Client: The target is a PIN domain-containing protein.

Target sequence: MSSNFTVIYDACVLYPAPLRDLLMRLALTDLYRARWTDMIHDEWMRNVLKQRPDLQAEDLERTRSLMNAHVRDSLVTGFEHLIPSVELPDTDDRHVVAAAIHGGASLIVTFNLKDFPPDQLKRYNLAAQHPDDFIFDLLDLHAARVCEAAANHRRSLKNPPKTVDEYLDTLLKQGLTQTVGQLREWKVAI

Starting nanobody, numbered sequentially along the chain: EVQLLESGGGLVQPGGSLRLSCAASGFIFIMNAMSWVRQAPGKGPEWVSGIRSSNRSKYYADSVQGRFTISRDNSKNTLYLQMNSLRAEDTAVYYCARSVMTRDSSGRYYFYVLSRGQGTLVTVSS

Folding the sequences together gives this model.
Amino acid sequence: MSSNFTVIYDACVLYPAPLRDLLMRLALTDLYRARWTDMIHDEWMRNVLKQRPDLQAEDLERTRSLMNAHVRDSLVTGFEHLIPSVELPDTDDRHVVAAAIHGGASLIVTFNLKDFPPDQLKRYNLAAQHPDDFIFDLLDLHAARVCEAAANHRRSLKNPPKTVDEYLDTLLKQGLTQTVGQLREWKVAI
Amino acid sequence: EVQLLESGGGLVQPGGSLRLSCAASGFIFIMNAMSWVRQAPGKGPEWVSGIRSSNRSKYYADSVQGRFTISRDNSKNTLYLQMNSLRAEDTAVYYCARSVMTRDSSGRYYFYVLSRGQGTLVTVSS
Repeated sequence: MSSNFTVIYDACVLYPAPLRDLLMRLALTDLYRARWTDMIHDEWMRNVLKQRPDLQAEDLERTRSLMNAHVRDSLVTGFEHLIPSVELPDTDDRHVVAAAIHGGASLIVTFNLKDFPPDQLKRYNLAAQHPDDFIFDLLDLHAARVCEAAANHRRSLKNPPKTVDEYLDTLLKQGLTQTVGQLREWKVAI
Repeated sequence: EVQLLESGGGLVQPGGSLRLSCAASGFIFIMNAMSWVRQAPGKGPEWVSGIRSSNRSKYYADSVQGRFTISRDNSKNTLYLQMNSLRAEDTAVYYCARSVMTRDSSGRYYFYVLSRGQGTLVTVSS
């Protein structure tokens, strides 16, 4: 379970709050191990504040601390020395691959598949996967656990409360097309 | 270390059937997509079939659709390919492959091969 199914969450999948919250709840299922870094945190938090300057940095720092505390062994440290040896089209993404190597991950969950070309990732025994495909694979594997995570996520939304259909529409807006399609067949469990 | 061991190949007449097996170890089988890739003599590799984490999401190349059935037994860490109505053009070395179902830059889905086994030879000949 450990080194063969450990994933790195790229900053772009942590940036939208609905997807971040769902991915955090899925990480608690123990179907895989989720990992990230302080550089990844800095990146998604910077982008959130850029788009929502009305938000308080302190609240995002609290969120970051809770993520690190609740997901066991999630924070990868000590990887920075590997960054210069990584070859990618965008040198600003090299830290994600370095963290994946150091943290024993085999998969990067990211929207930005073009930034992680398969031929370059293969030399590091890595692959990249879109979050919709990643979550759909989990749902295909263990529908009950994924539906429970989604149900708990929906019930936690209070401002405003969301019906099942409104919740699924929120996920659809995050690009989770296959996942939402399958979850509609499980509406009673959400 | 990832190990993929194919078996079940052999010589068969046109119209015949074979069932290929792949014993997998060294990774969490159920968390990986799997595929079959074949390579005919003198040709490049050709993707044949793929399967996601369960038997509910199966995919086939046009050349084998309706004749081949992919399946997996997650309790035994085993991948299968049932090949029916075999033709001479199906002659190839068949490789079991640990895969990720992903998208290209245009958004089109495909199975990206992370690793493959040594292969098993299928010869369809009268």

Consultant: Every structure and outcome here is a prediction, with no measurement behind it.

Client: Does Y109F/V113Y in the binder favour binding or disfavour it?

Consultant: Disfavours it, by prediction. In CDR3, Y109 hydrogen-bonds to target D133 and Q178, while V113 only grazes target K122. The edits remove a hydroxyl at one site and add bulk at the other. No reliable pose emerges, so the cause stays open and the start remains the reference.

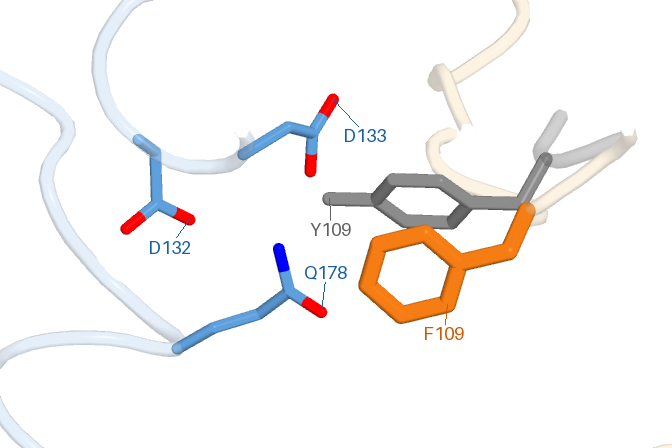
Y109F overlaid on the reference pose, with the old side chain gray, the new one orange, and target D132, D133 and Q178 blue. Each close-up shows one of several predicted models, with close polar atoms joined by dashes; the text counts only contacts that most of the models share.

Client: Is I30V a gain or a loss for binding?

Consultant: A predicted loss. I30 in CDR1 rests against target L141. Valine is one carbon smaller and may fill that hydrophobic contact less well, though this candidate cannot be placed with confidence.

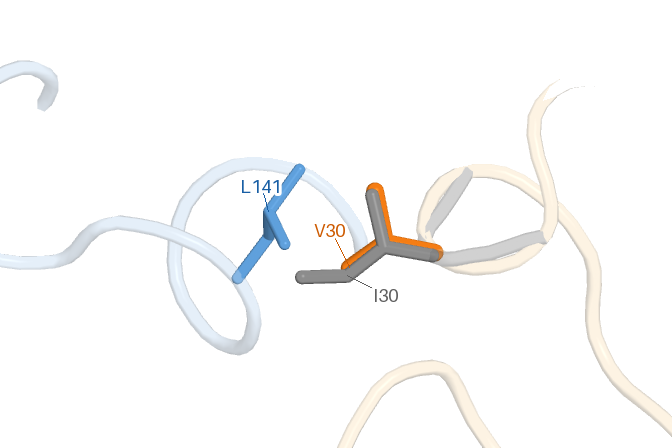
I30V overlaid on the reference pose beside target L141.

Client: Does R52F/Y112A strengthen the binder's hold?

Consultant: No, predicted binding gets weaker. R52 in CDR2 forms salt bridges with target D133 and D137, and Y112 in CDR3 lies against target P118, hydrogen-bonding to its backbone. Losing either the charge or the tyrosine ring could matter, but the new pose is uncertain.

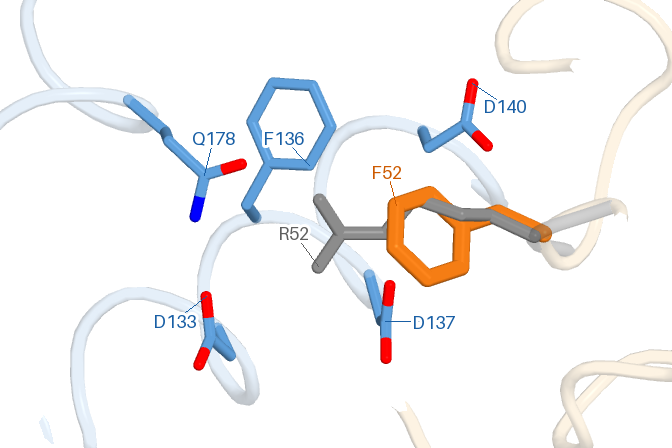
R52F overlaid on the reference pose among target D133, F136 and D137.

Client: What is your best estimate for M101V/Y112D: does it strengthen, weaken or preserve binding?

Consultant: Weakens it, by this estimate. Binder M101 bonds to target Q129 through its backbone, which valine could also do. Aspartate replaces the ring against target P118 with a small charged group. That makes Y112D the likelier cause, though neither edit is isolated and no dependable pose results.

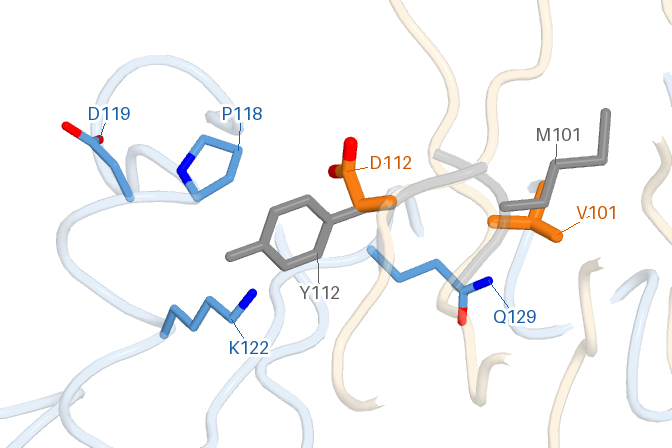
M101V/Y112D overlaid on the reference pose near target P118, D119, K122 and Q129.

Client: Does R56G/Y109I favour binding or disfavour it?

Consultant: The prediction disfavours it. Glycine removes the CDR2 side chain that pairs with target D140, and isoleucine cannot make tyrosine's hydrogen bonds to target D133 and Q178. The missing salt bridge may contribute, but there is no trustworthy pose to confirm it.

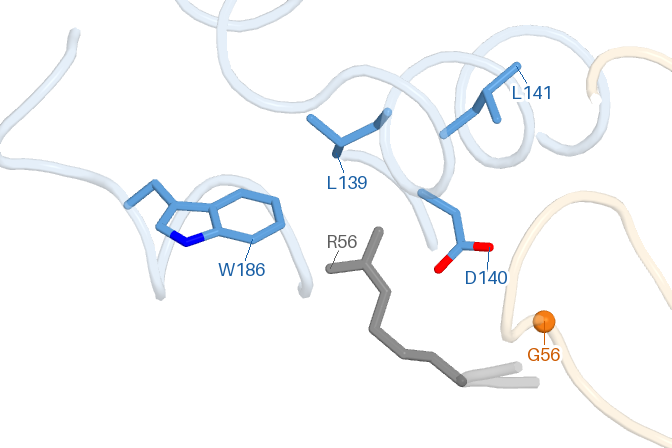
R56G near target L139, D140 and L141.

Client: Is the R52Y/M101Q candidate a gain or a loss?

Consultant: A computed loss. Tyrosine lacks the positive charge that R52 offers target D133 and D137, while glutamine could keep the backbone bond to target Q129. The pose is unresolved, but both candidates with an aromatic at 52 fall behind, suggesting that this acidic patch prefers arginine.

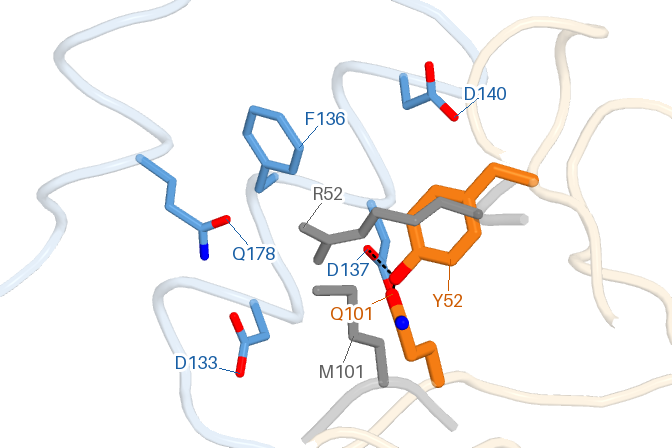
R52Y/M101Q with target D133, F136 and D137.

Client: Does S57R/Y112L strengthen the hold on the target?

Consultant: No, binding is expected to weaken. Binder S57 just brushes target F136 and D140, where arginine might be crowded. Leucine gives up the ring and hydroxyl facing target P118. Without a settled pose, either explanation remains possible.

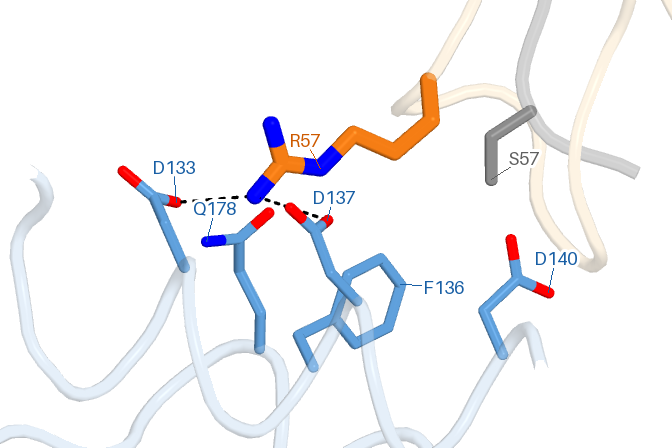
S57R near target F136, D137 and D140.

Client: What is your estimate for I30R/Y112D?

Consultant: It weakens modelled binding. Both edits put charges against nonpolar target residues, L141 and P118, which probably makes these contacts costly to bury. The candidate's placement is doubtful, and the start is still the reference.

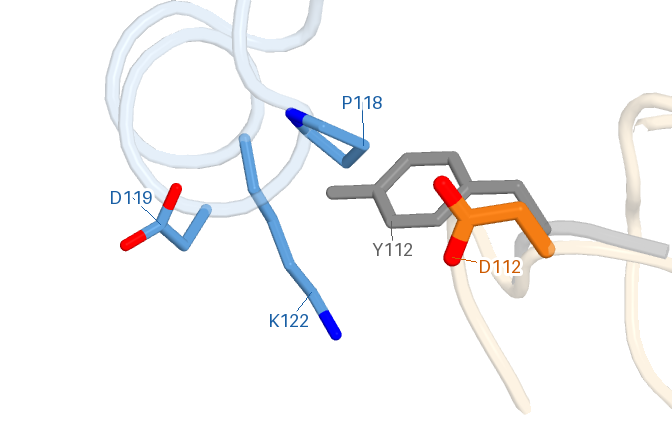
Y112D overlaid on the reference pose near target P118, D119 and K122.

Client: Does F27S favour binding or disfavour it?

Consultant: Strongly favours it, by prediction, and this becomes the reference. F27 in CDR1 has no lasting target contact, and serine only skims target N4. Elsewhere, binder M31 and V100 gain packing against target L138 and L107 respectively, and the backbone of binder S53 bonds to target D140. Binder R52 loses its salt bridge to target D133 and its bond to Q178. Removing the ring may let the loops settle differently; the local contact does not explain so large a gain.

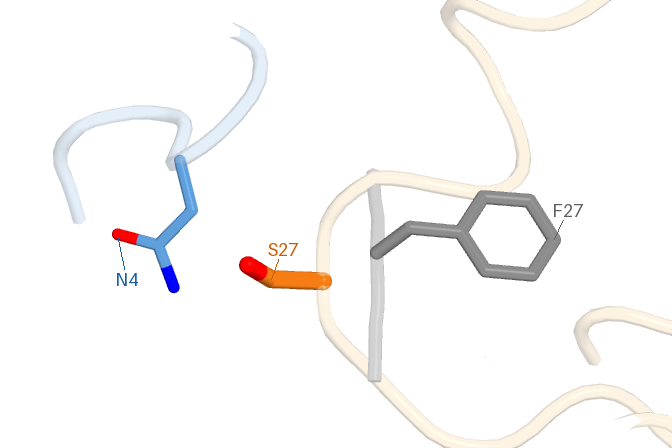
F27S beside target N4, with the earlier binder overlaid on the new pose.

Client: Is R103N a gain or a loss?

Consultant: A large predicted loss. R103 in CDR3 forms salt bridges with target D132 and D133 and lies along L113 and H130. Asparagine, shorter and neutral, keeps only the L113 contact. Binder R52 regains its bridge to target D133, apparently without making up the difference.

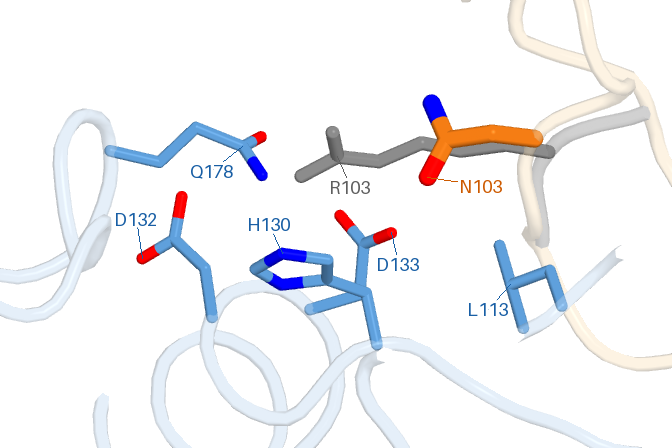
R103N among target L113, H130, D132 and D133.

Client: Does S53V/M101V strengthen the binder's hold?

Consultant: Yes, predicted binding strengthens, and both edits join the reference. In CDR2, V53 drops the backbone bond to target D140 but packs against D137 and D140 as well as L141. V101 retains the backbone bond to target Q129, and binder R52 recovers its bridge to target D133 and its bond to Q178. The broader packing may help, though neither edit can take sole credit.

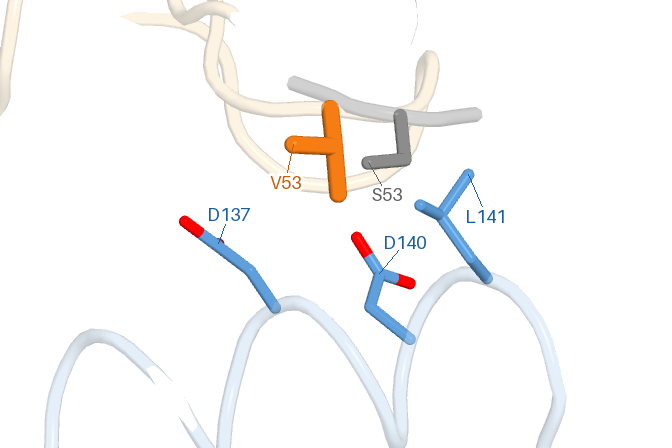
S53V beside target D137, D140 and L141.

Client: Would you expect R103L to strengthen, weaken or preserve binding?

Consultant: Weaken it, by this estimate. Leucine holds none of arginine's contacts, and binder V101 also loses its backbone bond to target Q129. A hydrophobic side chain alone seems a poor match for target D132 and D133.

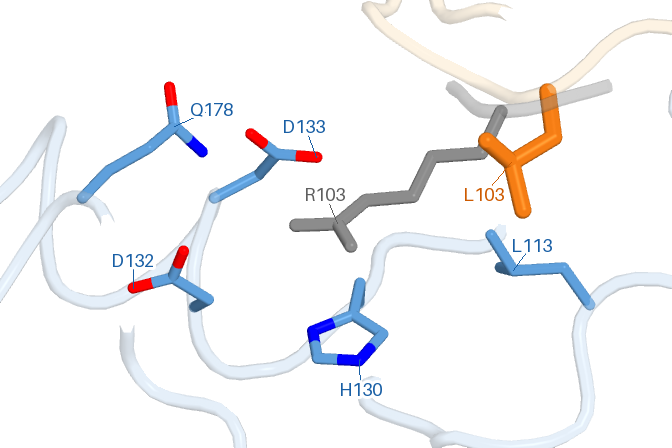
R103L among target L113, H130, D132 and D133.

Client: Does R103K/Y112M favour binding or disfavour it?

Consultant: Strongly disfavours it, as modelled. Lysine keeps the charge yet forms neither salt bridge, hardly reaching even target L113. M112 stays against target P118 and trades K122 for A127. Arginine's reach and forked hydrogen-bonding tip may matter beyond its charge, although methionine could share the blame.

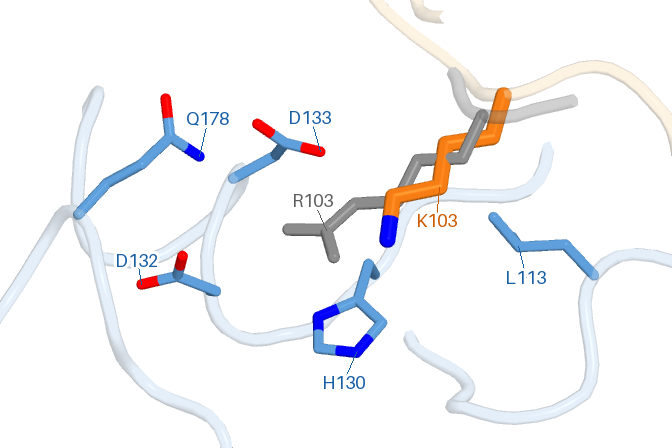
R103K among target L113, H130, D132 and D133.

Client: Is K58T/Y109R a gain or a loss?

Consultant: A predicted gain, making this the reference. Position 58 in CDR2 has no stable target contact before or after. R109 still leans on target Q178 but loses tyrosine's hydrogen bond there and its packing against D133. These contacts do not account for the improvement.

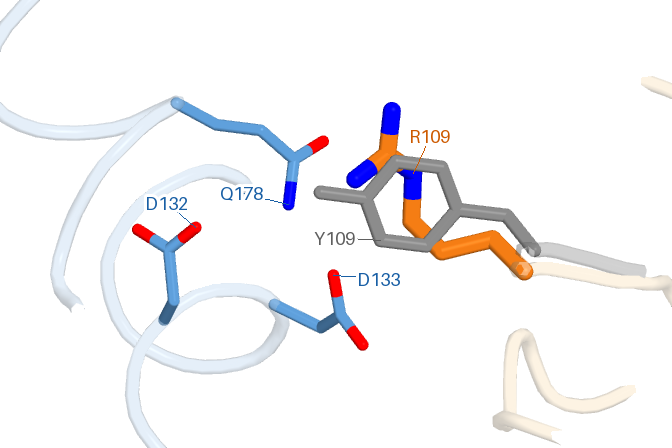
Y109R near target D132, D133 and Q178.

Client: Does R109G strengthen the hold?

Consultant: No, computed binding stays roughly where it is, and the reference keeps R109. Glycine gives up the contact with target Q178 at little cost, so this side chain seems to contribute little here.

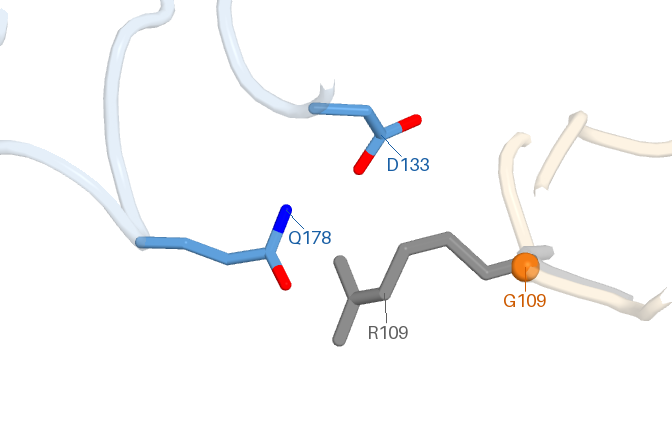
R109G near target D133 and Q178.

Client: What is your best estimate for V53Y/S54H?

Consultant: It greatly weakens predicted binding. Y53 keeps valine's packing partners, and both new residues make backbone bonds to target D140. However, binder R52 loses its salt bridge and hydrogen bond to target D133, along with its bond to Q178. The bulkier pair may shift CDR2, adding local contacts at the expense of the overall fit.

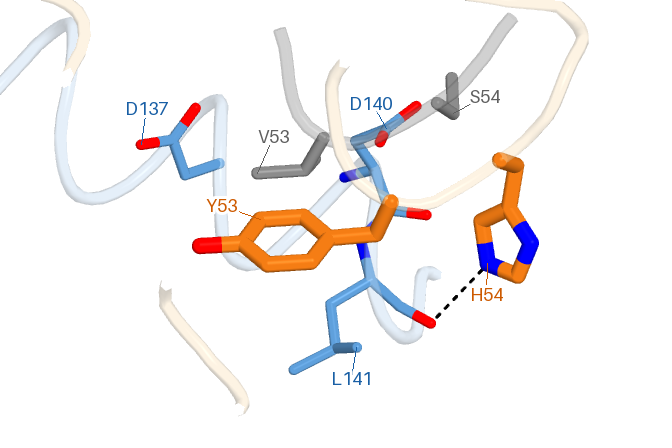
V53Y/S54H beside target D137, D140 and L141.

Client: Which candidate ranks best overall?

Consultant: The one carrying F27S/S53V/K58T/M101V/Y109R. It is predicted to bind far better than the start, with a confidently modelled interface.

Its sequence: EVQLLESGGGLVQPGGSLRLSCAASGSIFIMNAMSWVRQAPGKGPEWVSGIRVSNRSTYYADSVQGRFTISRDNSKNTLYLQMNSLRAEDTAVYYCARSVVTRDSSGRRYFYVLSRGQGTLVTVSS

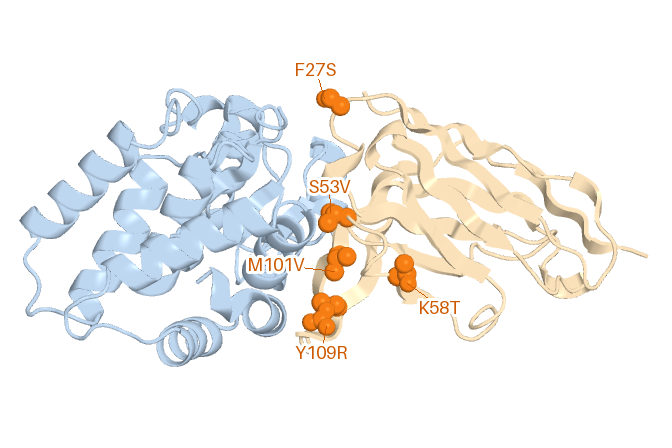
The whole final complex, with the target pale blue, the binder pale orange and side chains that differ from the start as orange spheres.

Client: What does this target want from a binder?

Consultant: The predictions favour arginines facing its acidic helix: binder R103 against target D132 and D133, R52 against D133 and D137, and R56 against D140. The evidence is clearest at 103, where single edits isolate the effect.

Around them, they favour hydrophobic packing, with binder I30 and V53 on target L141, M31 on F5, V100 on A127 and Y112 on P118. Binder S54 supplies a small hydrogen-bonding partner for target D140, and V101 meets target Q129 through its backbone. Serine is much preferred to phenylalanine at binder position 27, while 109 tolerates even glycine in the best design.

They argue against replacing R103, shortening I30 or enlarging 53 and 54 together. Replacing R52, R56 or Y112 also looks risky, though that evidence comes only from paired edits.